Side-chain changes in a nanobody modelled against a DUF3240 family protein

The target was a DUF3240 family protein from Sphingomonadaceae, possibly a single domain of the full protein.

Target sequence: MPELLLTVHCSRADAASIAATLRDVTRHPVHQRDETVHGLDFSDATAAESVTGRLDRVSLDVRVEESGASAIVTQIGALKRSGPVRWRLAPIIASGRFS

The binder was a nanobody (VHH) of 123 residues, numbered sequentially along the chain and not by an antibody scheme.

Starting design: QVQLQESGGGLVQAGGSLRLSCTTSGLTSSDITDSWFRQAPGEEREFVGAINQPGGTTDYADSVKGRFTISRDNAKNTFYLQMNSLKTEDTAVYYCAALASLRGGIYEGKIYWGQGTQVTVSS

A model of the two together, with the target as the first chain:
Amino acid sequence: MPELLLTVHCSRADAASIAATLRDVTRHPVHQRDETVHGLDFSDATAAESVTGRLDRVSLDVRVEESGASAIVTQIGALKRSGPVRWRLAPIIASGRFS
Amino acid sequence: QVQLQESGGGLVQAGGSLRLSCTTSGLTSSDITDSWFRQAPGEEREFVGAINQPGGTTDYADSVKGRFTISRDNAKNTFYLQMNSLKTEDTAVYYCAALASLRGGIYEGKIYWGQGTQVTVSS
Repeated sequence: MPELLLTVHCSRADAASIAATLRDVTRHPVHQRDETVHGLDFSDATAAESVTGRLDRVSLDVRVEESGASAIVTQIGALKRSGPVRWRLAPIIASGRFS
Repeated sequence: QVQLQESGGGLVQAGGSLRLSCTTSGLTSSDITDSWFRQAPGEEREFVGAINQPGGTTDYADSVKGRFTISRDNAKNTFYLQMNSLKTEDTAVYYCAALASLRGGIYEGKIYWGQGTQVTVSS
């Protein structure tokens, strides 16, 4: 089955619940990174973020099977959240793990 | 102008069956997943299952596997949730949902929701 990389960008407040959901539905590890976004969308910005024009956000990466990717994205969209999320799917040519 | 409308909800005794329908309009055909969700009072919305187009692979929440089946009639722009062996725990408002495809110029990955249909399973 082809695999895709799902990346979700979200608020720090939402990261734990989204990461838990992604791990539960995919049964794959979810890799989390902090990020600064030079953004156009300030609807969920804190007062400090509105002043600086930079958003503190989180990215979450997880491998998904192509056949289930849309259902997983829909499940993330259905979660109760404090702010918006952005997501993308990218093809994975190959992946592996060395123990 | 995407619209989704559920129908077929109602009251049913435990062990019984119900079939929900979701009629869609304004969607493009090739990359849209059709999904069912449910929400019991005081609970968060829960994934029930999905069918991918075309002709498609299904995926179900563990709590409904073997009891619920999703199908689609493309000629009627309708997809269905067949619910068998119903339990009182299945009582909820059921929503259909579609994820608009990004391929072919659909932007932002928008989820379209129906208004919901009540299913009540009595003991």

The site comprised a helical stretch of the target from S67 to A78, the loop residue K80 and the strand residue W87. All structures were modelled, and every effect on binding was predicted from those models, not measured. Each mutant was made from, and compared with, the best design so far, initially a starting design that could not be placed reliably on the target.

1. I111Q, in CDR3, left the ranking about the same. Exchanging a hydrophobic side chain for a polar amide still gave no dependable arrangement of the complex, so there were no contacts to interpret. The starting design was retained.

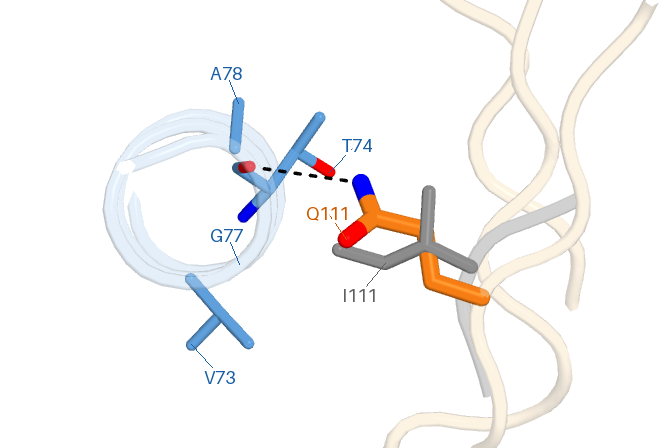
I111Q near target V73, T74, G77 and A78, with the old side chain in gray, the new one in orange and target residues in blue. In every panel, a dashed line is a polar contact in that particular model; the discussion ignores those that don't recur across predictions.

2. S35T/L99F, in CDR1 and CDR3 respectively, ranked lower and was dropped. Both side chains grew, but the binding orientation remained uncertain, and the decline could not be assigned to either change.

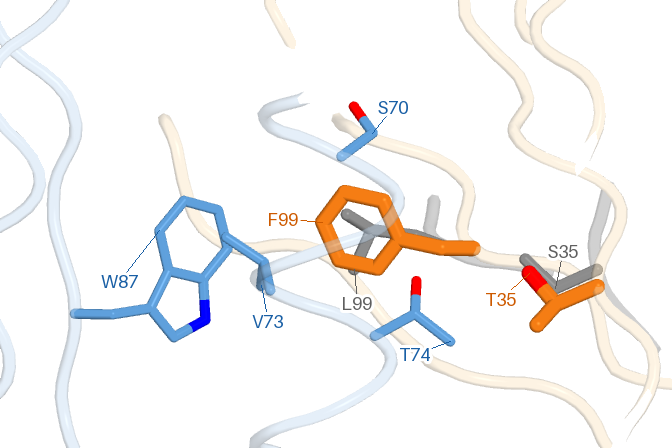
S35T/L99F with target S70, V73, T74 and W87.

3. T57H, in CDR2, was predicted to bind better. The nanobody now took up a well-defined position, with H57 resting against target S67. An imidazole ring reaches farther than threonine and offers a flat, polar surface, which may have helped to locate the binder on the helix. This mutant became the best design so far.

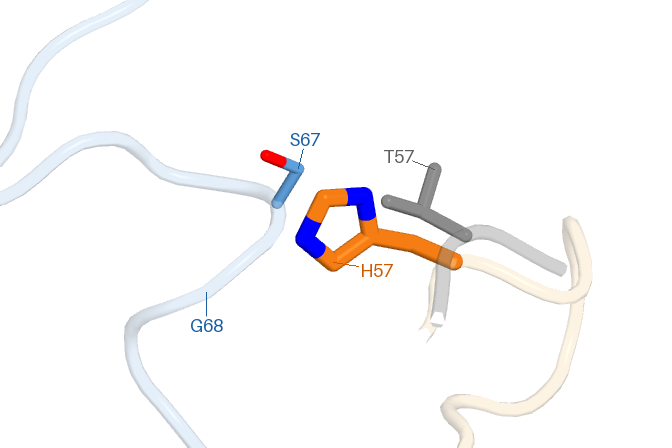
T57H beside target S67 and G68.

4. I111P, in CDR3, ranked far lower and was discarded. I111 had lain against target T74 and G77, but with proline the complex was no longer modelled reliably. Glycine leaves a shallow hollow on a helix that an aliphatic side chain can cover. Proline probably lacked the reach, and may also have distorted the loop.

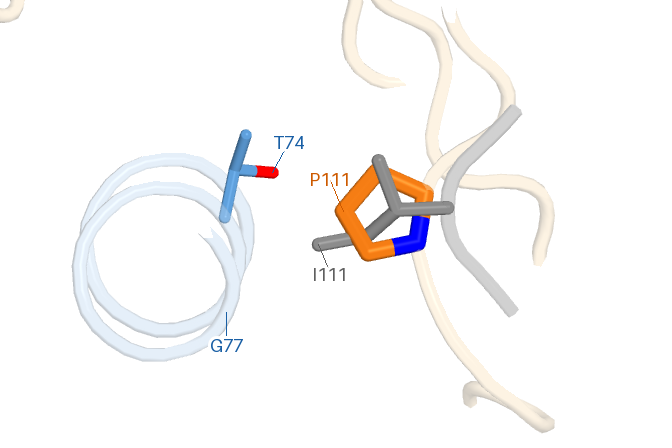
I111P with target T74 and G77.

5. D59M/L102P, in CDR2 and CDR3, was predicted to bind more tightly, and both changes were carried forward. D59 had only grazed target G68 and A71, whereas M59 settled against them. A flexible, nonpolar chain plausibly suited these small residues better than a carboxylate. Position 102 made no persistent target contact before or after, but proline could have stiffened CDR3, so the credit could not be divided.

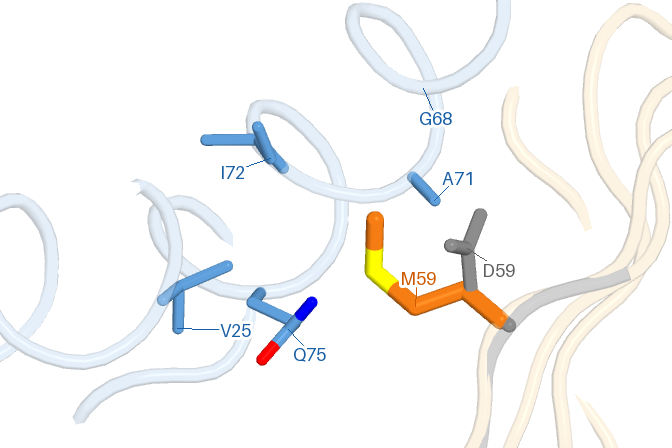
D59M among target V25, G68, A71, I72 and Q75.

6. G55D, in CDR2, ranked higher and joined the best design so far. Neither glycine nor aspartate engaged the target consistently, and binder M59 lost its contact with target G68. The contacts did not explain the gain, although an effect on loop shape was possible.

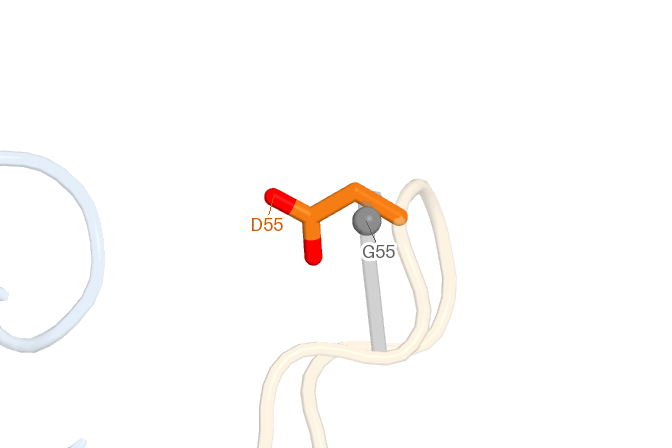
G55D, with no target residue near enough to be drawn.

7. S35L/L99H, in CDR1 and CDR3, was predicted to bind far worse and was rejected. S35 had brushed target T74, and L99 had covered target S70 and V73, but the mutant had no reliable placement. Crowding at position 35, a polar ring beside the valine, or both could have been responsible.

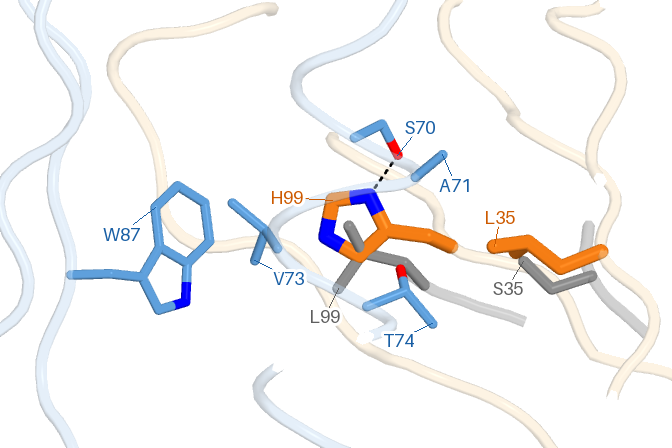
S35L/L99H with target S70, A71, V73, T74 and W87.

8. A50M, in CDR2, ranked much lower and was not kept. Methionine turned a slight contact with target A71 into a firm one. However, binder R45 lost its hydrogen bond to the backbone of target A78, and binder I106 left target W87. The larger side chain probably displaced the nanobody because there was little room to fill.

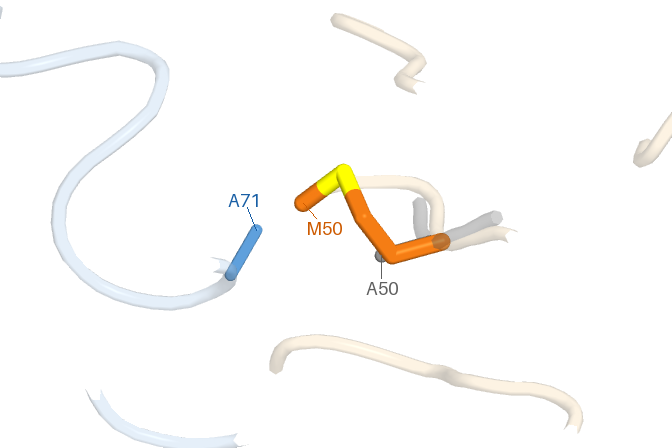
A50M facing target A71.

9. S101T/G109K, both in CDR3, was predicted to bind about as well as the best design so far, which stayed unchanged. Position 101 remained without a lasting target contact, while K109 lay against target W87, which glycine had scarcely reached. Binder E108 gained a salt bridge to target R86, and binder M59 regained target A71. The binder's R45 hydrogen bond and its I106 contact with W87 disappeared, so gains and losses may have cancelled.

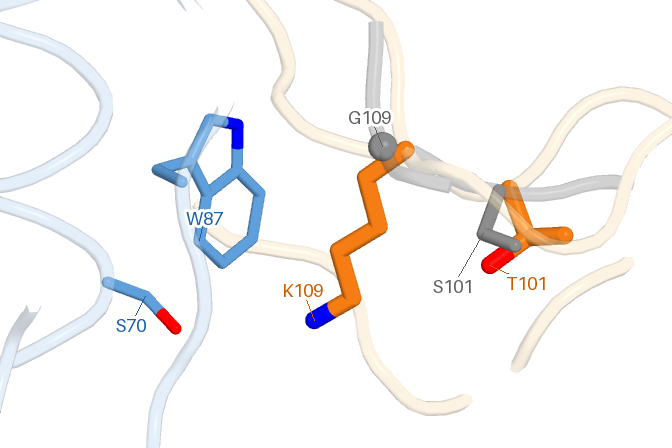
S101T/G109K with target S70 and W87.

10. I111L, in CDR3, made little difference to the ranking and was not adopted. Leucine kept the contact with target G77 but exchanged target T74 for A78. Binder M59 picked up target A71, while framework F37 lost target Q75. The hydrophobic isomer appeared to redistribute the packing without improving it.

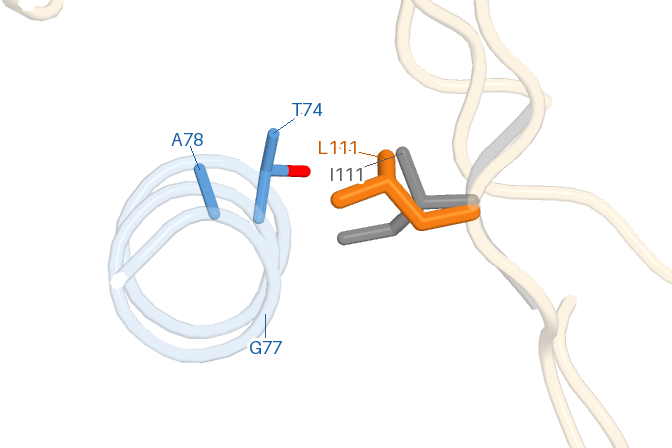
I111L beside target T74, G77 and A78.

11. M59I, in CDR2, was predicted to bind more weakly, so methionine stayed. In the best design so far, M59 reached target I72. Isoleucine only skimmed target A71, and binder R45 lost its hydrogen bond to target A78. Hydrophobicity alone was evidently insufficient, and the longer, unbranched chain probably mattered.

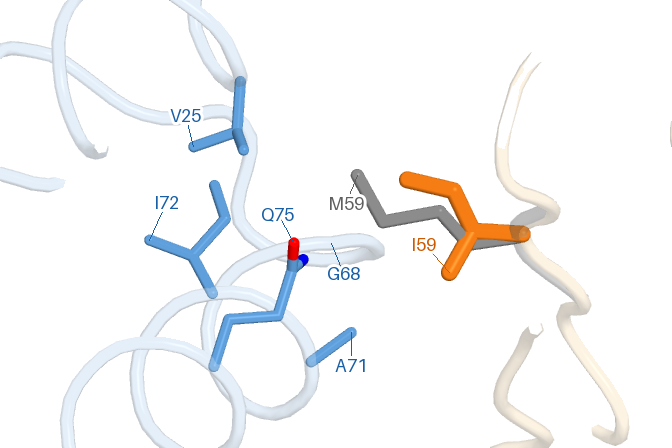
M59I with target V25, G68, A71, I72 and Q75.

12. H57Q, in CDR2, ranked lower and was set aside. Glutamine lay against target S67 just as histidine had, so the contacts did not account for the difference. A rigid ring may have fitted the serine better than a flexible amide.

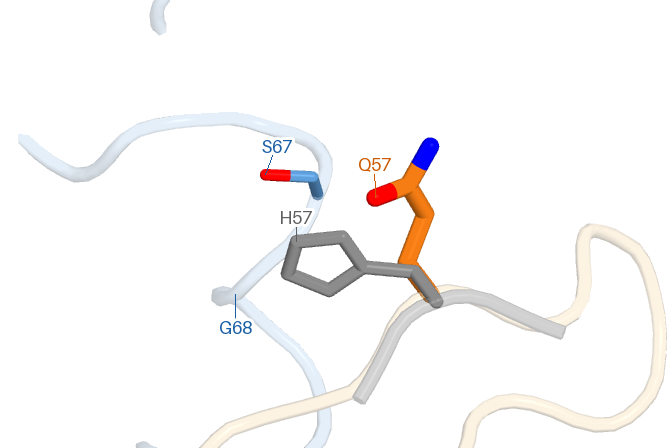
H57Q near target S67 and G68.

13. S35T, in CDR1 and now tested alone, was predicted to bind worse and was dropped. The added methyl group made fuller contact with target T74, but the binder lost the R45 hydrogen bond to target A78 and the I106 contact with target W87. Even a small increase in bulk here seemed to shift the interface.

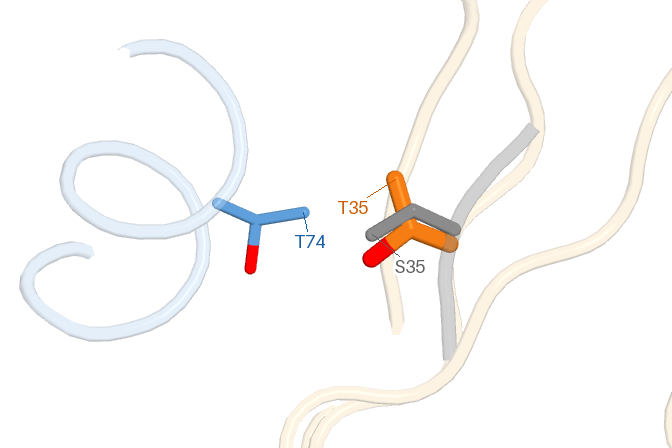
S35T facing target T74.

14. H57R, in CDR2, ranked far lower, and histidine was retained. Arginine kept the contact with target S67 and extended to target M1, while binder R45 and I106 again lost their partners, A78 and W87. Since threonine and glutamine had also ranked below histidine, this position appeared to favor the compact ring over added length or charge.

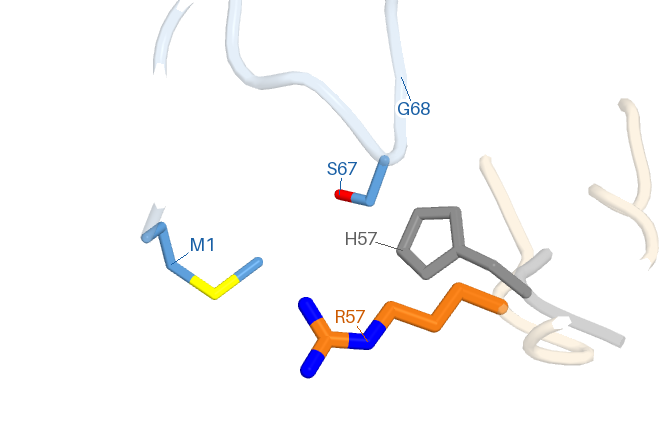
H57R with target M1, S67 and G68.

15. T33L, in CDR1, was predicted to bind much more weakly and was rejected. Both side chains met target S70 and A71. With leucine, binder M59 gained A71, but binder H57 parted from target S67 and the R45 hydrogen bond was lost. The extra bulk may have pushed the neighboring CDR2 away from the start of the helix.

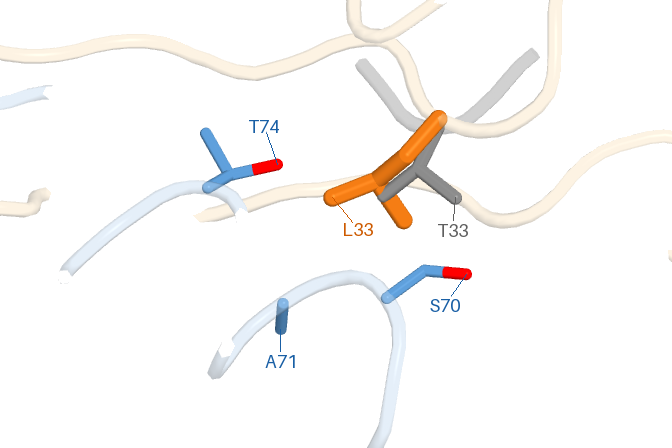
T33L against target S70, A71 and T74.

16. N52L/I106M, in CDR2 and CDR3, ranked far lower and was discarded. N52 had hydrogen-bonded to the backbone of target S67, which a leucine side chain cannot do, and L52 rested against target G68 instead. M106 did not maintain the contact that isoleucine had made with target W87, and the R45 hydrogen bond also went. Either change could have caused the decline.

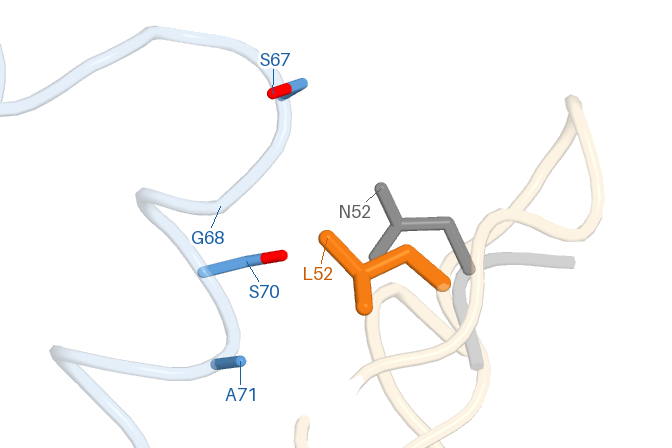
N52L near target S67, G68, S70 and A71.

17. G109K, in CDR3 and this time alone, was predicted to bind better and entered the best design so far. Where glycine had hardly met target W87, lysine lay against it. Its methylene chain can cover an indole ring, and its charge may interact favorably with the aromatic face. The gain came despite loss of the binder's R45 hydrogen bond and I106 contact, so neither was indispensable. Comparison with mutant 9 suggested that S101T had offset the benefit.

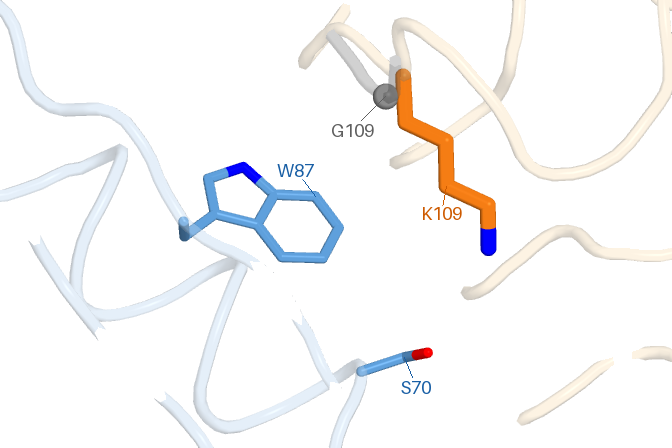
G109K with target S70 and W87.

18. I111L, repeated in the design carrying K109, ranked about the same, and isoleucine stayed. Leucine retained target T74 and G77 and added A78, but binder L99 lost target S70. As in mutant 10, either branched aliphatic residue seemed adequate at this CDR3 position.

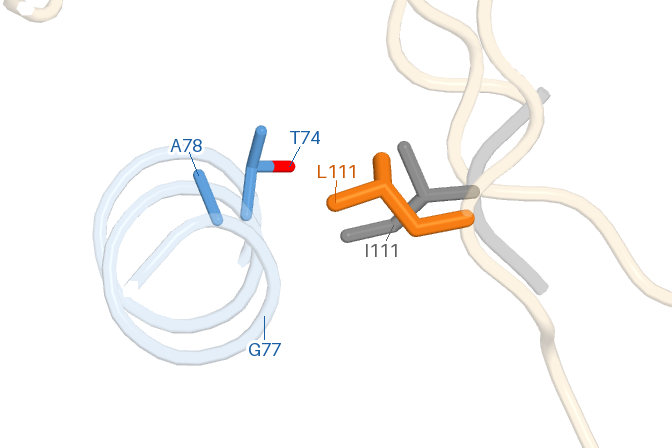
I111L alongside target T74, G77 and A78.

19. S35I, in CDR1, was predicted to bind far worse and was not kept. Isoleucine pressed against target T74, which serine had only brushed, and binder L99 lost target V73. Every mutant that enlarged position 35 had ranked lower, consistent with a gap too narrow for much more than serine.

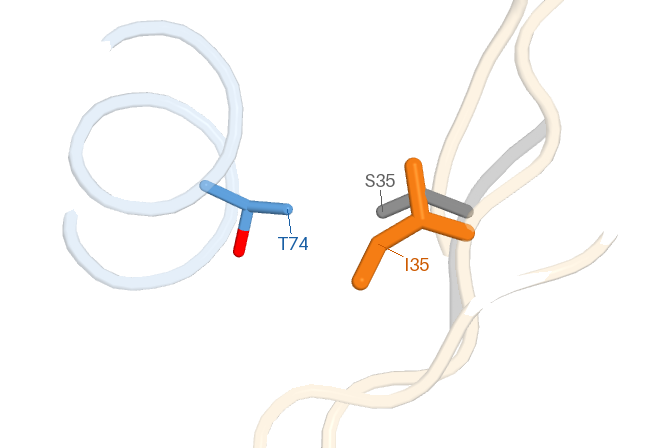
S35I against target T74.

The best design overall was mutant 17, which carried G55D/T57H/D59M/L102P/G109K. It ranked far higher than the starting design, and its interface was modelled with confidence.

Final design: QVQLQESGGGLVQAGGSLRLSCTTSGLTSSDITDSWFRQAPGEEREFVGAINQPDGHTMYADSVKGRFTISRDNAKNTFYLQMNSLKTEDTAVYYCAALASPRGGIYEKKIYWGQGTQVTVSS

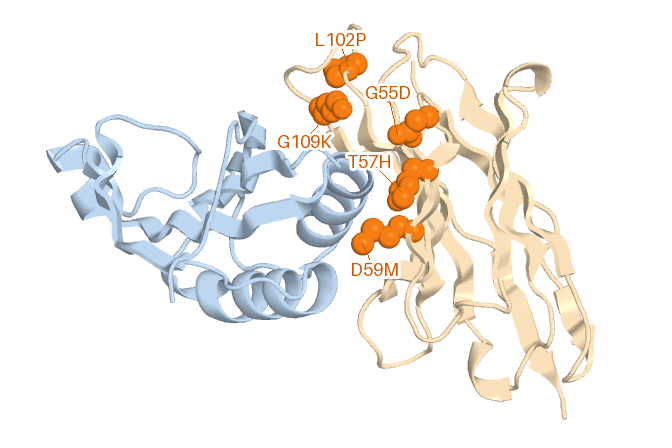
The whole final complex, with the target in pale blue, the binder in pale orange and side chains that differ from the start as orange spheres.

The predictions favored a binder that followed the target helix closely, with polar groups at its start and nonpolar side chains along its length. At target S67, binder N52 hydrogen-bonded to the backbone, while H57 supplied both ring packing and a hydrogen bond. Farther along, binder T33 met target S70, L99 covered S70 and V73, and an isoleucine or leucine at 111 covered G77 and its neighbors. The framework contributed aromatic side chains, with F37 against target T74, Q75 and A78, F47 against Q75 and W113 against A78, although none was varied. Beyond the helix, target W87 favored the long side chain of binder K109 over glycine. Methionine was preferred to isoleucine at binder position 59, although it was not among the final model's main contacts, and neither D55 nor P102 had a direct role.

The predictions argued against added bulk at binder positions 33, 35 and 50, where larger side chains touched the helix but cost contacts elsewhere. They also disfavored proline at 111 and glutamine or arginine at 57, while the case for keeping N52 and L99 rested on paired changes. The favored pattern was small residues where the helix came closest, with longer side chains reserved for positions that had a gap to span.